Engineer: The target is a ketosteroid isomerase-like protein from Tumebacillus.

Target sequence: MNKTLIAELNLFLKRYEDATNSHDFAQVAELIAEDAIYWFTDSSCEGIAAIRAYFDQGWATVKEEVYSIRGVRWIAQSDTVSTCTYEFYWQGYIEGVLCEGGGRGTNVLVKQGGRWQIIHEHLSIEQK

Starting minibinder: QPEASDPELRRRAAEVRRRLPRVFKSVEINPDDLDLKLRSGRPATVPRDEAADVLRQFLERASQ

A model of the two together, with the target as the first chain:
Amino acid sequence: MNKTLIAELNLFLKRYEDATNSHDFAQVAELIAEDAIYWFTDSSCEGIAAIRAYFDQGWATVKEEVYSIRGVRWIAQSDTVSTCTYEFYWQGYIEGVLCEGGGRGTNVLVKQGGRWQIIHEHLSIEQK
Amino acid sequence: QPEASDPELRRRAAEVRRRLPRVFKSVEINPDDLDLKLRSGRPATVPRDEAADVLRQFLERASQ
Repeated sequence: MNKTLIAELNLFLKRYEDATNSHDFAQVAELIAEDAIYWFTDSSCEGIAAIRAYFDQGWATVKEEVYSIRGVRWIAQSDTVSTCTYEFYWQGYIEGVLCEGGGRGTNVLVKQGGRWQIIHEHLSIEQK
Repeated sequence: QPEASDPELRRRAAEVRRRLPRVFKSVEINPDDLDLKLRSGRPATVPRDEAADVLRQFLERASQ
């Protein structure tokens, strides 16, 4: 197990969490491949334009959203390709009513030009 | 607070969906929870025993 690589990957996920909480897709876009595929819990988005629209609509709907990633496991990793699983949680206001949600995620990352980028994110609702 | 009956909660859920169509894709009462599917794609759930109050809050704000 390469401790330096895992620390680097954990820092990437922290950046992703922080970018998501900035509510500014320009920051999120720096961490996502232009042709990334996101399978959200209720829709599929292919390419950065569709992913931007999903994020922007989410922030417009859920005010003061706080998003967190927990329980990260790097289930496969190399210097150029890595895959993790995690739990995600969010909280925010919908039409002034405090709501929360969450689930599980799987992300595939590639390192291109010295930078890690998400090429795929697959989210599912937490099992009951 | 006593739980509202299922028919009453279903009526409130339908009213919330009708009043806030640009926010909710669906609003459904299940045995264990109130399931809120947002048009933004993120699922939100509320414990069943809180469903009546949450639906009331949405209807109250939709009237303002």

Analyst: Every structure and every effect on binding here is computed rather than measured.

Engineer: Does G41Y, in the binder's third strand, make it a better binder?

Analyst: No, it is predicted to be worse. Tyrosine puts a large ring where glycine has no side chain, but neither version settles reliably on the target, so contacts can't explain the drop.

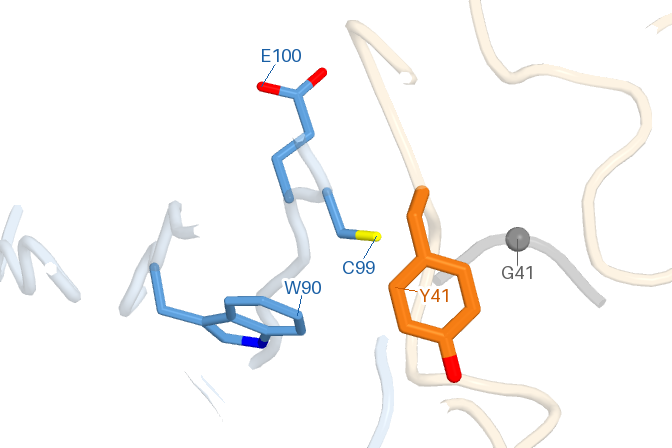
G41Y, with the old residue overlaid in gray, the new one in orange, and target Trp90, Cys99 and Glu100 in blue. The close-ups each come from a single predicted structure, whose polar contacts are dashed; the discussion ignores those that don't recur across predictions.

Engineer: Does F58H, in the second helix, leave affinity intact?

Analyst: No, predicted affinity drops. Histidine is smaller and more polar than phenylalanine, though without a dependable pose for either, I can't point to a lost contact.

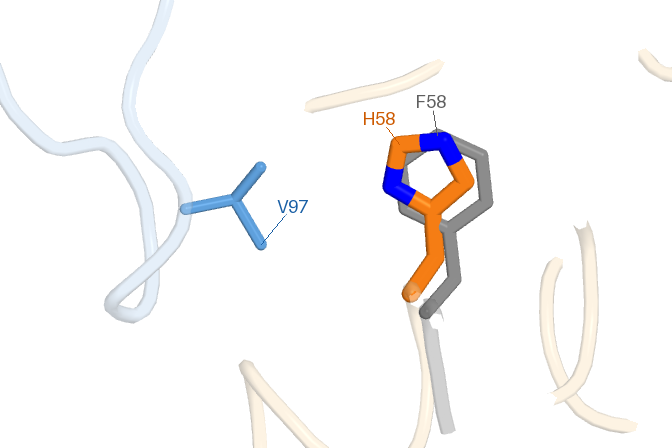
F58H, old binder overlaid on the new pose, with target Val97.

Engineer: Is R42Y, in the third strand, likely to strengthen binding?

Analyst: No, it probably weakens it. A neutral ring replaces a positive charge, but the binder's placement stays uncertain, and so does the cause.

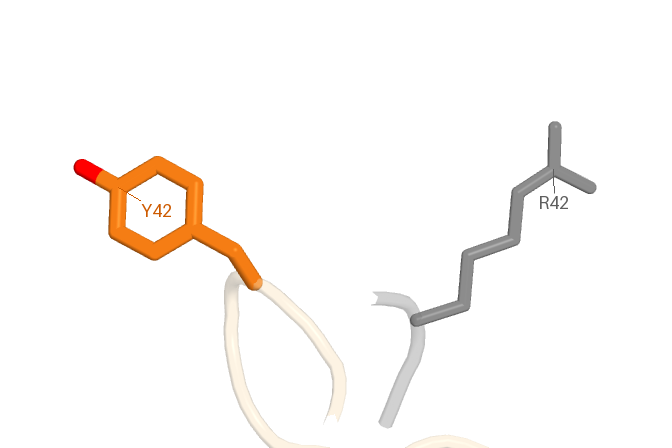
R42Y, old binder overlaid on the new pose, with no target residue close enough to draw.

Engineer: Summarise the binding consequence of L36T, in the second strand.

Analyst: Reduced binding, as modelled. Threonine offers less hydrophobic surface than leucine, but again there is no trustworthy pose to interpret. The starting sequence remains the working design.

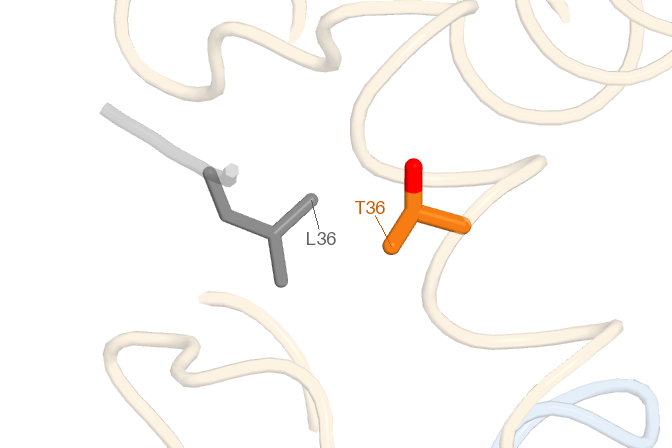
L36T, old binder overlaid on the new pose, with no target residue near enough to show.

Engineer: With D35E, also in the second strand, does the binder become less sticky toward the target?

Analyst: No, it is predicted to become stickier, and this mutant is now the working design. Glutamate keeps the charge and adds one methylene. The binder now has a credible pose, yet its Glu35 makes no lasting contact with the target, so the benefit may be indirect.

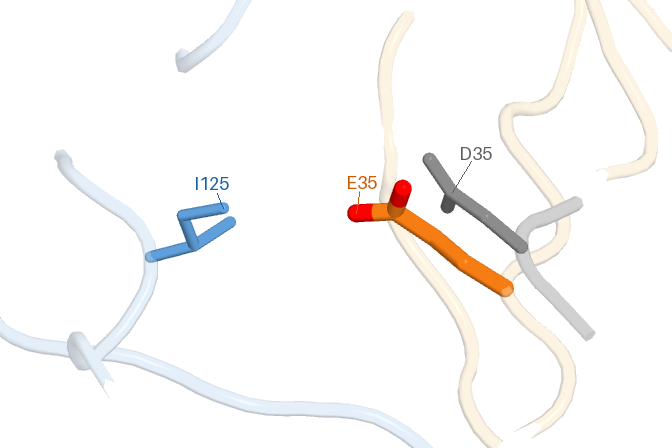
D35E, with target Ile125.

Engineer: How would A44N, in the third strand, change the interaction?

Analyst: It is expected to weaken it. Binder Ala44 rests against target Trp90, and with asparagine the pose becomes unreliable. A methyl group probably suits that aromatic surface better than a larger, polar amide.

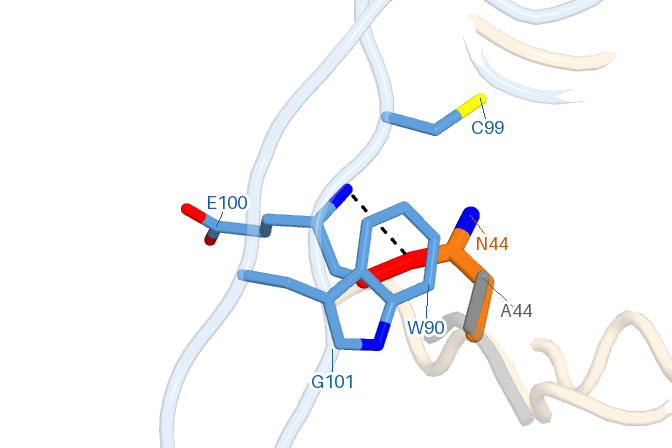
A44N, with target Trp90, Cys99, Glu100 and Gly101.

Engineer: Does F58W make this a better binder?

Analyst: No, it is predicted to be about the same, so phenylalanine stays. Binder Phe58 lies against target Ile94 and Val97. Tryptophan keeps those, reaches target Glu95 and Cys99, and hydrogen-bonds to the Ile94 backbone, while binder Arg61 gains packing and a salt bridge with Glu95. The extra contacts bring no clear gain. Given the histidine result, a large hydrophobic ring may be what counts.

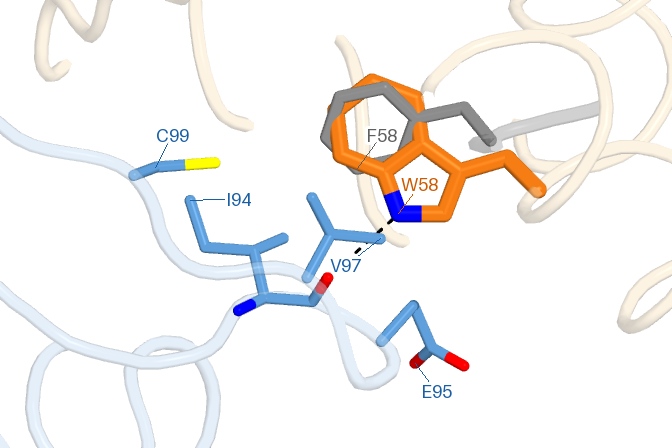
F58W, with target Ile94, Glu95, Val97 and Cys99.

Engineer: Does R61L, on the same helix, leave affinity intact?

Analyst: No, computed affinity falls. Binder Arg61 hydrogen-bonds to the backbone of target Glu95 and leans on target Gly96. Leucine's side chain cannot donate that bond, which may be why the mutant has no dependable pose.

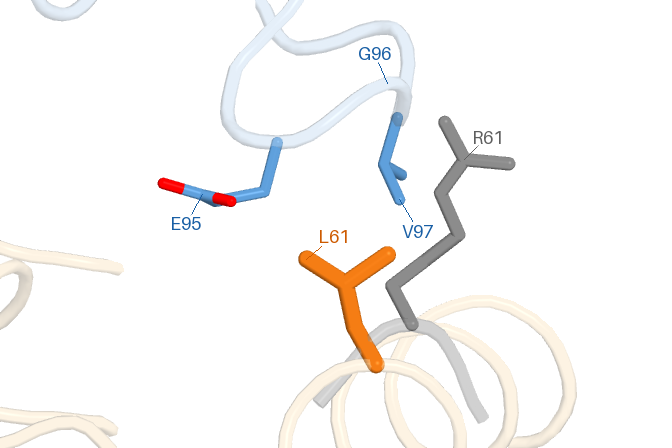
R61L, with target Glu95, Gly96 and Val97.

Engineer: Is G41K likely to strengthen binding?

Analyst: No, it is predicted to weaken it greatly. Binder Gly41 hydrogen-bonds through its backbone to target Asp42. Lysine might seem a good partner for that acid, but the pose is lost. As with tyrosine, a side chain may crowd the site or disfavor a backbone shape that glycine allows.

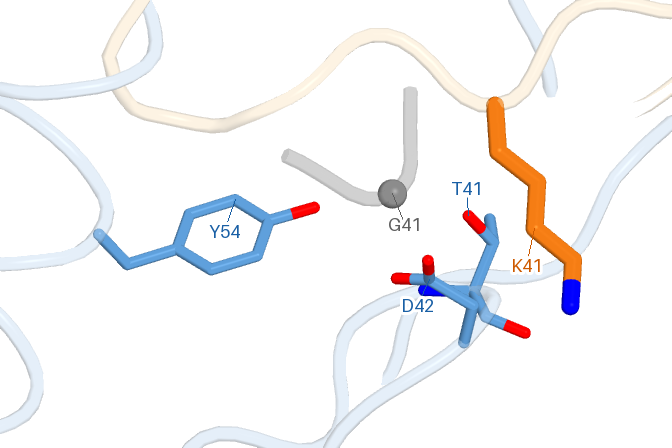
G41K, laid onto the earlier pose, with target Thr41, Asp42 and Tyr54.

Engineer: Summarise the binding consequence of R42D.

Analyst: Enhanced binding is predicted, and the mutation joins the working design. Binder Arg42 forms a salt bridge with target Glu65 and touches target Trp90. Aspartate gives up the bridge, keeps Trp90, and adds contact with target Phe88 and a hydrogen bond to target Thr41. Binder Gly41 gains a backbone hydrogen bond to target Tyr54, while binder Pro43 loses touch with Thr41. A short polar group may fit better than bulky arginine or tyrosine.

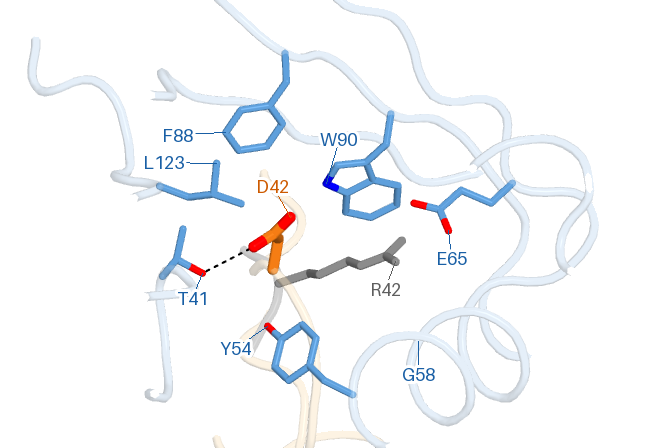
R42D, with target Thr41, Tyr54, Glu65, Phe88 and Trp90.

Engineer: With S40A, in the loop before that strand, does the binder become less sticky?

Analyst: Yes, far less sticky in the prediction. Binder Ser40 sits against target Gln57, and removing just its hydroxyl leaves no reliable pose. The hydroxyl may help shape the loop, but that contact alone doesn't explain so large a loss.

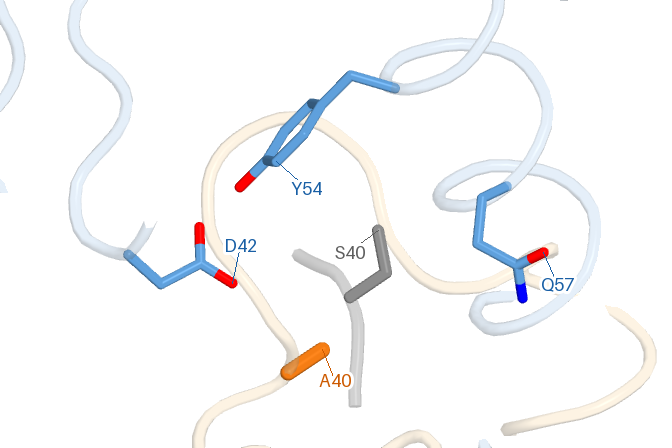
S40A, laid onto the earlier pose, with target Asp42, Tyr54 and Gln57.

Engineer: How would V23H, in an earlier loop, change the interaction?

Analyst: It would weaken it, as modelled. Binder Val23 touches target Glu95. Histidine keeps that contact, adds a hydrogen bond to it, and reaches target Thr61 and Ile94. However, binder Asp42 loses target Trp90, and binder Phe58 loses a contact with Glu95. The larger ring may win local contacts by shifting the rest of the binder.

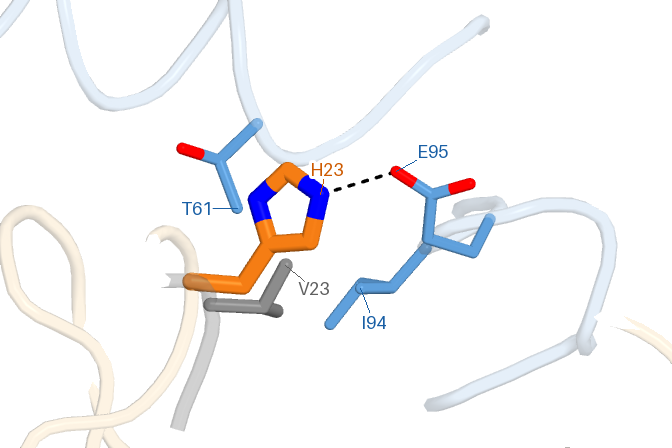
V23H, with target Thr61, Ile94 and Glu95.

Engineer: Does V54Y, in the second helix, make this a better binder?

Analyst: No, it is predicted to be much worse. Binder Val54 only grazes target Val97, and tyrosine leaves the placement uncertain. The ring may be too large for the interface or for the binder's own packing.

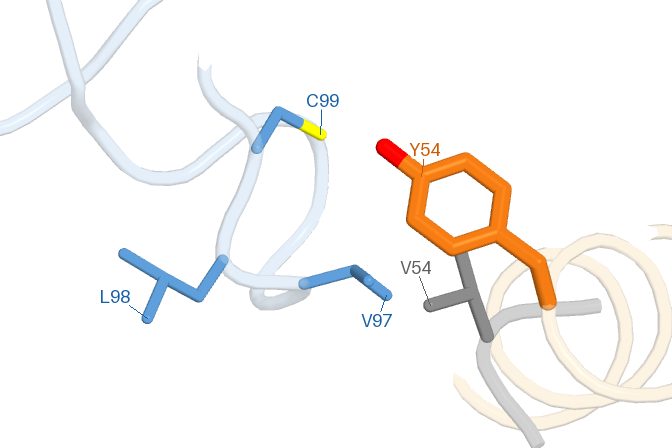
V54Y, with target Val97, Leu98 and Cys99.

Engineer: Does the loop mutation R39L leave affinity intact?

Analyst: No, predicted affinity drops sharply. Binder Arg39 just brushes target Asp42, and with leucine no clear pose emerges. Losing a positive charge near that acid could matter, though such faint contact explains little.

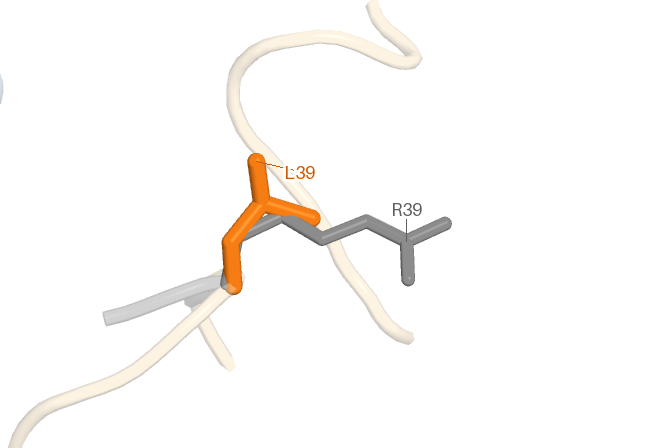
R39L, laid onto the earlier pose, with no target residue within drawing range.

Engineer: Is L38F, in the second strand, likely to strengthen binding?

Analyst: No, it probably weakens it a great deal. Binder Leu38 nestles against target Thr61 and Ile94, whereas the mutant finds no convincing pose. Both side chains are hydrophobic, so I suspect the flat, larger ring is the wrong shape.

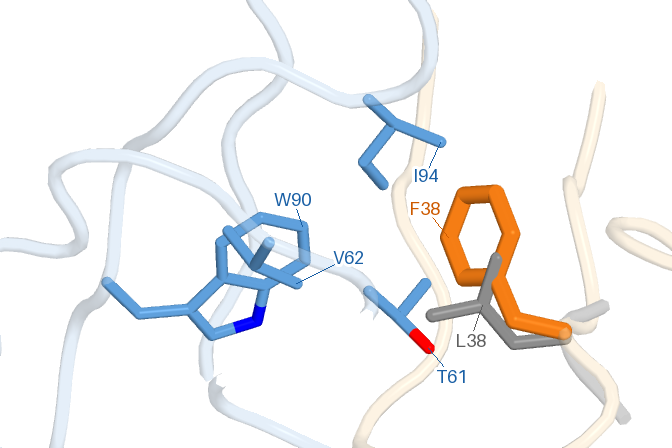
L38F, with target Thr61, Val62, Trp90 and Ile94.

Engineer: Summarise the binding consequence of L36I.

Analyst: Greatly reduced binding is predicted. Binder Leu36 has only glancing contact with target Cys99, yet its isomer loses the pose. Isoleucine and the earlier threonine both branch next to the backbone, which might disturb the binder's own packing.

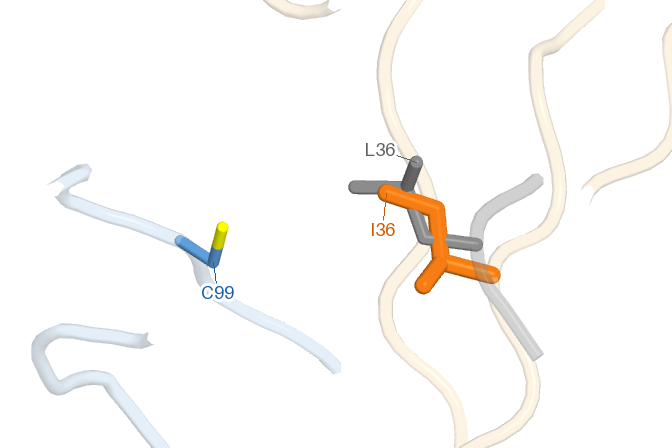
L36I, with target Cys99.

Engineer: With G41P, does the binder become less sticky?

Analyst: Yes, it is expected to be much less sticky. The backbone of binder Gly41 now hydrogen-bonds to target Asp42 and Tyr54, and the mutant has no reliable pose. Proline lacks an amide hydrogen and restricts the backbone. Together with tyrosine and lysine, this suggests the position needs glycine's small size or flexibility.

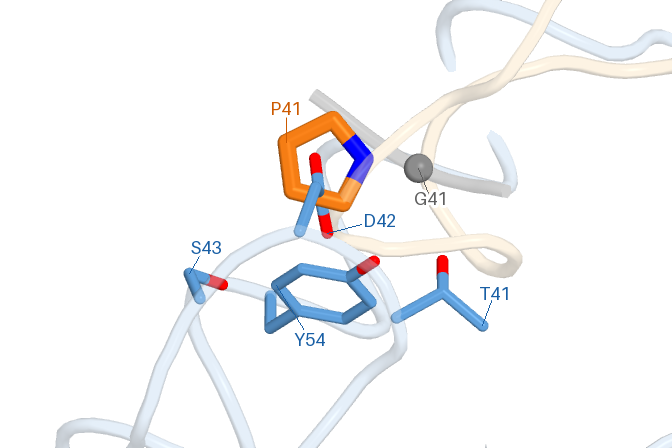
G41P, laid onto the earlier pose, with target Thr41, Asp42, Ser43 and Tyr54.

Engineer: How would P43V and T45Q together, both in the third strand, change the interaction?

Analyst: They are predicted to strengthen it greatly, and both enter the working design. Binder Val43 lies against target Ile125, as proline does, and binder Gln45 keeps threonine's backbone-to-backbone hydrogen bond with target Glu100.

The changes are nearby. Binder Ser40 picks up target Thr61. Binder Asp42 gives up target Thr41 and Phe88, hydrogen-bonds to target Tyr54 as binder Gly41 lets go of it, and ends up near the like charge of target Glu65. Valine suits a strand better than proline and may help it settle, but neither mutation is tested alone, so neither can take the credit.

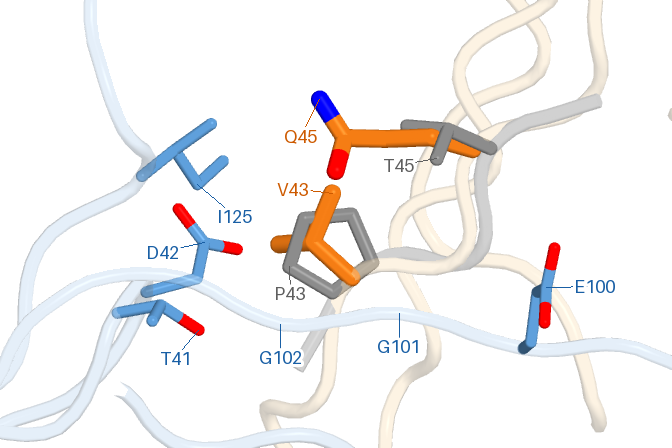
P43V and T45Q, with target Thr41, Asp42, Glu100, Gly101, Gly102 and Ile125.

Engineer: Does the loop mutation L20F make this a better binder?

Analyst: Yes, the prediction improves, and the working design takes it on. Both leucine and phenylalanine lie against target Glu95, while binder Ser40 loses its contact with target Thr61. The ring may cover the glutamate's aliphatic stem better, but the contacts don't settle the reason.

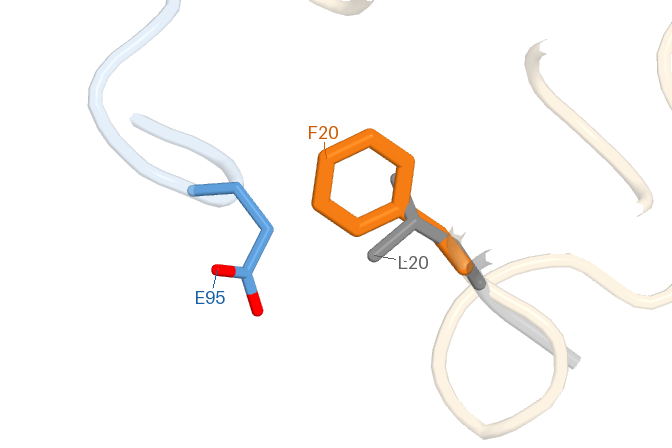
L20F, with target Glu95.

Engineer: Which design comes out best overall?

Analyst: The one carrying L20F, D35E, R42D, P43V and T45Q. It has a confidently modelled interface and is predicted to bind far better than the start.

Its sequence: QPEASDPELRRRAAEVRRRFPRVFKSVEINPDDLELKLRSGDVAQVPRDEAADVLRQFLERASQ

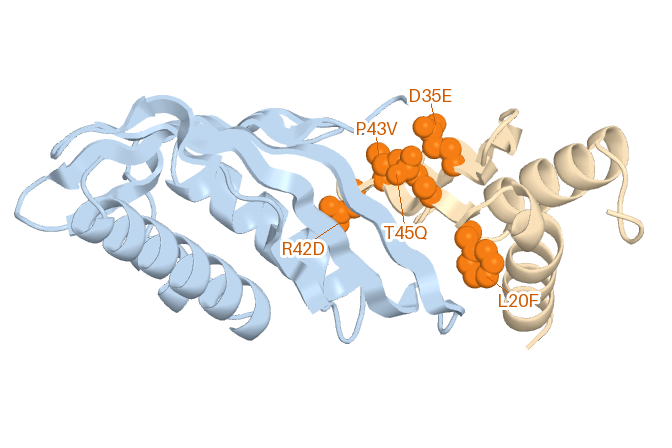
The whole final complex, with the target pale blue, the binder pale orange, and side chains that differ from the start as orange spheres.

Engineer: So what does this target want from a binder?

Analyst: The predictions favor hydrophobic cover over the target's stretch from Ile94 to Cys99. Binder Phe24 and Leu38 meet Ile94, Phe20 and Val23 meet Glu95, and Phe58 spans Ile94, Val97 and Cys99, with tryptophan also tolerated there. At the edge of that patch, binder Gln57 touches target Val97, and binder Arg61 supplies a hydrogen bond to the target's backbone at Gly96.

Along the binder's third strand and the loop before it, they favor mostly compact residues: Ser40 against target Gln57, glycine at 41, Asp42 hydrogen-bonded to target Tyr54, Val43 on target Ile125 and Ala44 on target Trp90. Binder Gln45 pairs with target Glu100 through the backbone, and binder Lys25 forms a salt bridge with target Asp42. Glutamate is preferred at binder position 35, despite making no steady contact.

They disfavor replacing binder Gly41 or Ser40, adding bulk at 23, 38, 44 or 54, branching near the backbone at 36, histidine at 58, and swapping the arginines at 39 and 61 for leucine. Against this target, fit appears to matter more than extra contacts, and even residues at the fringe of the interface can be hard to replace.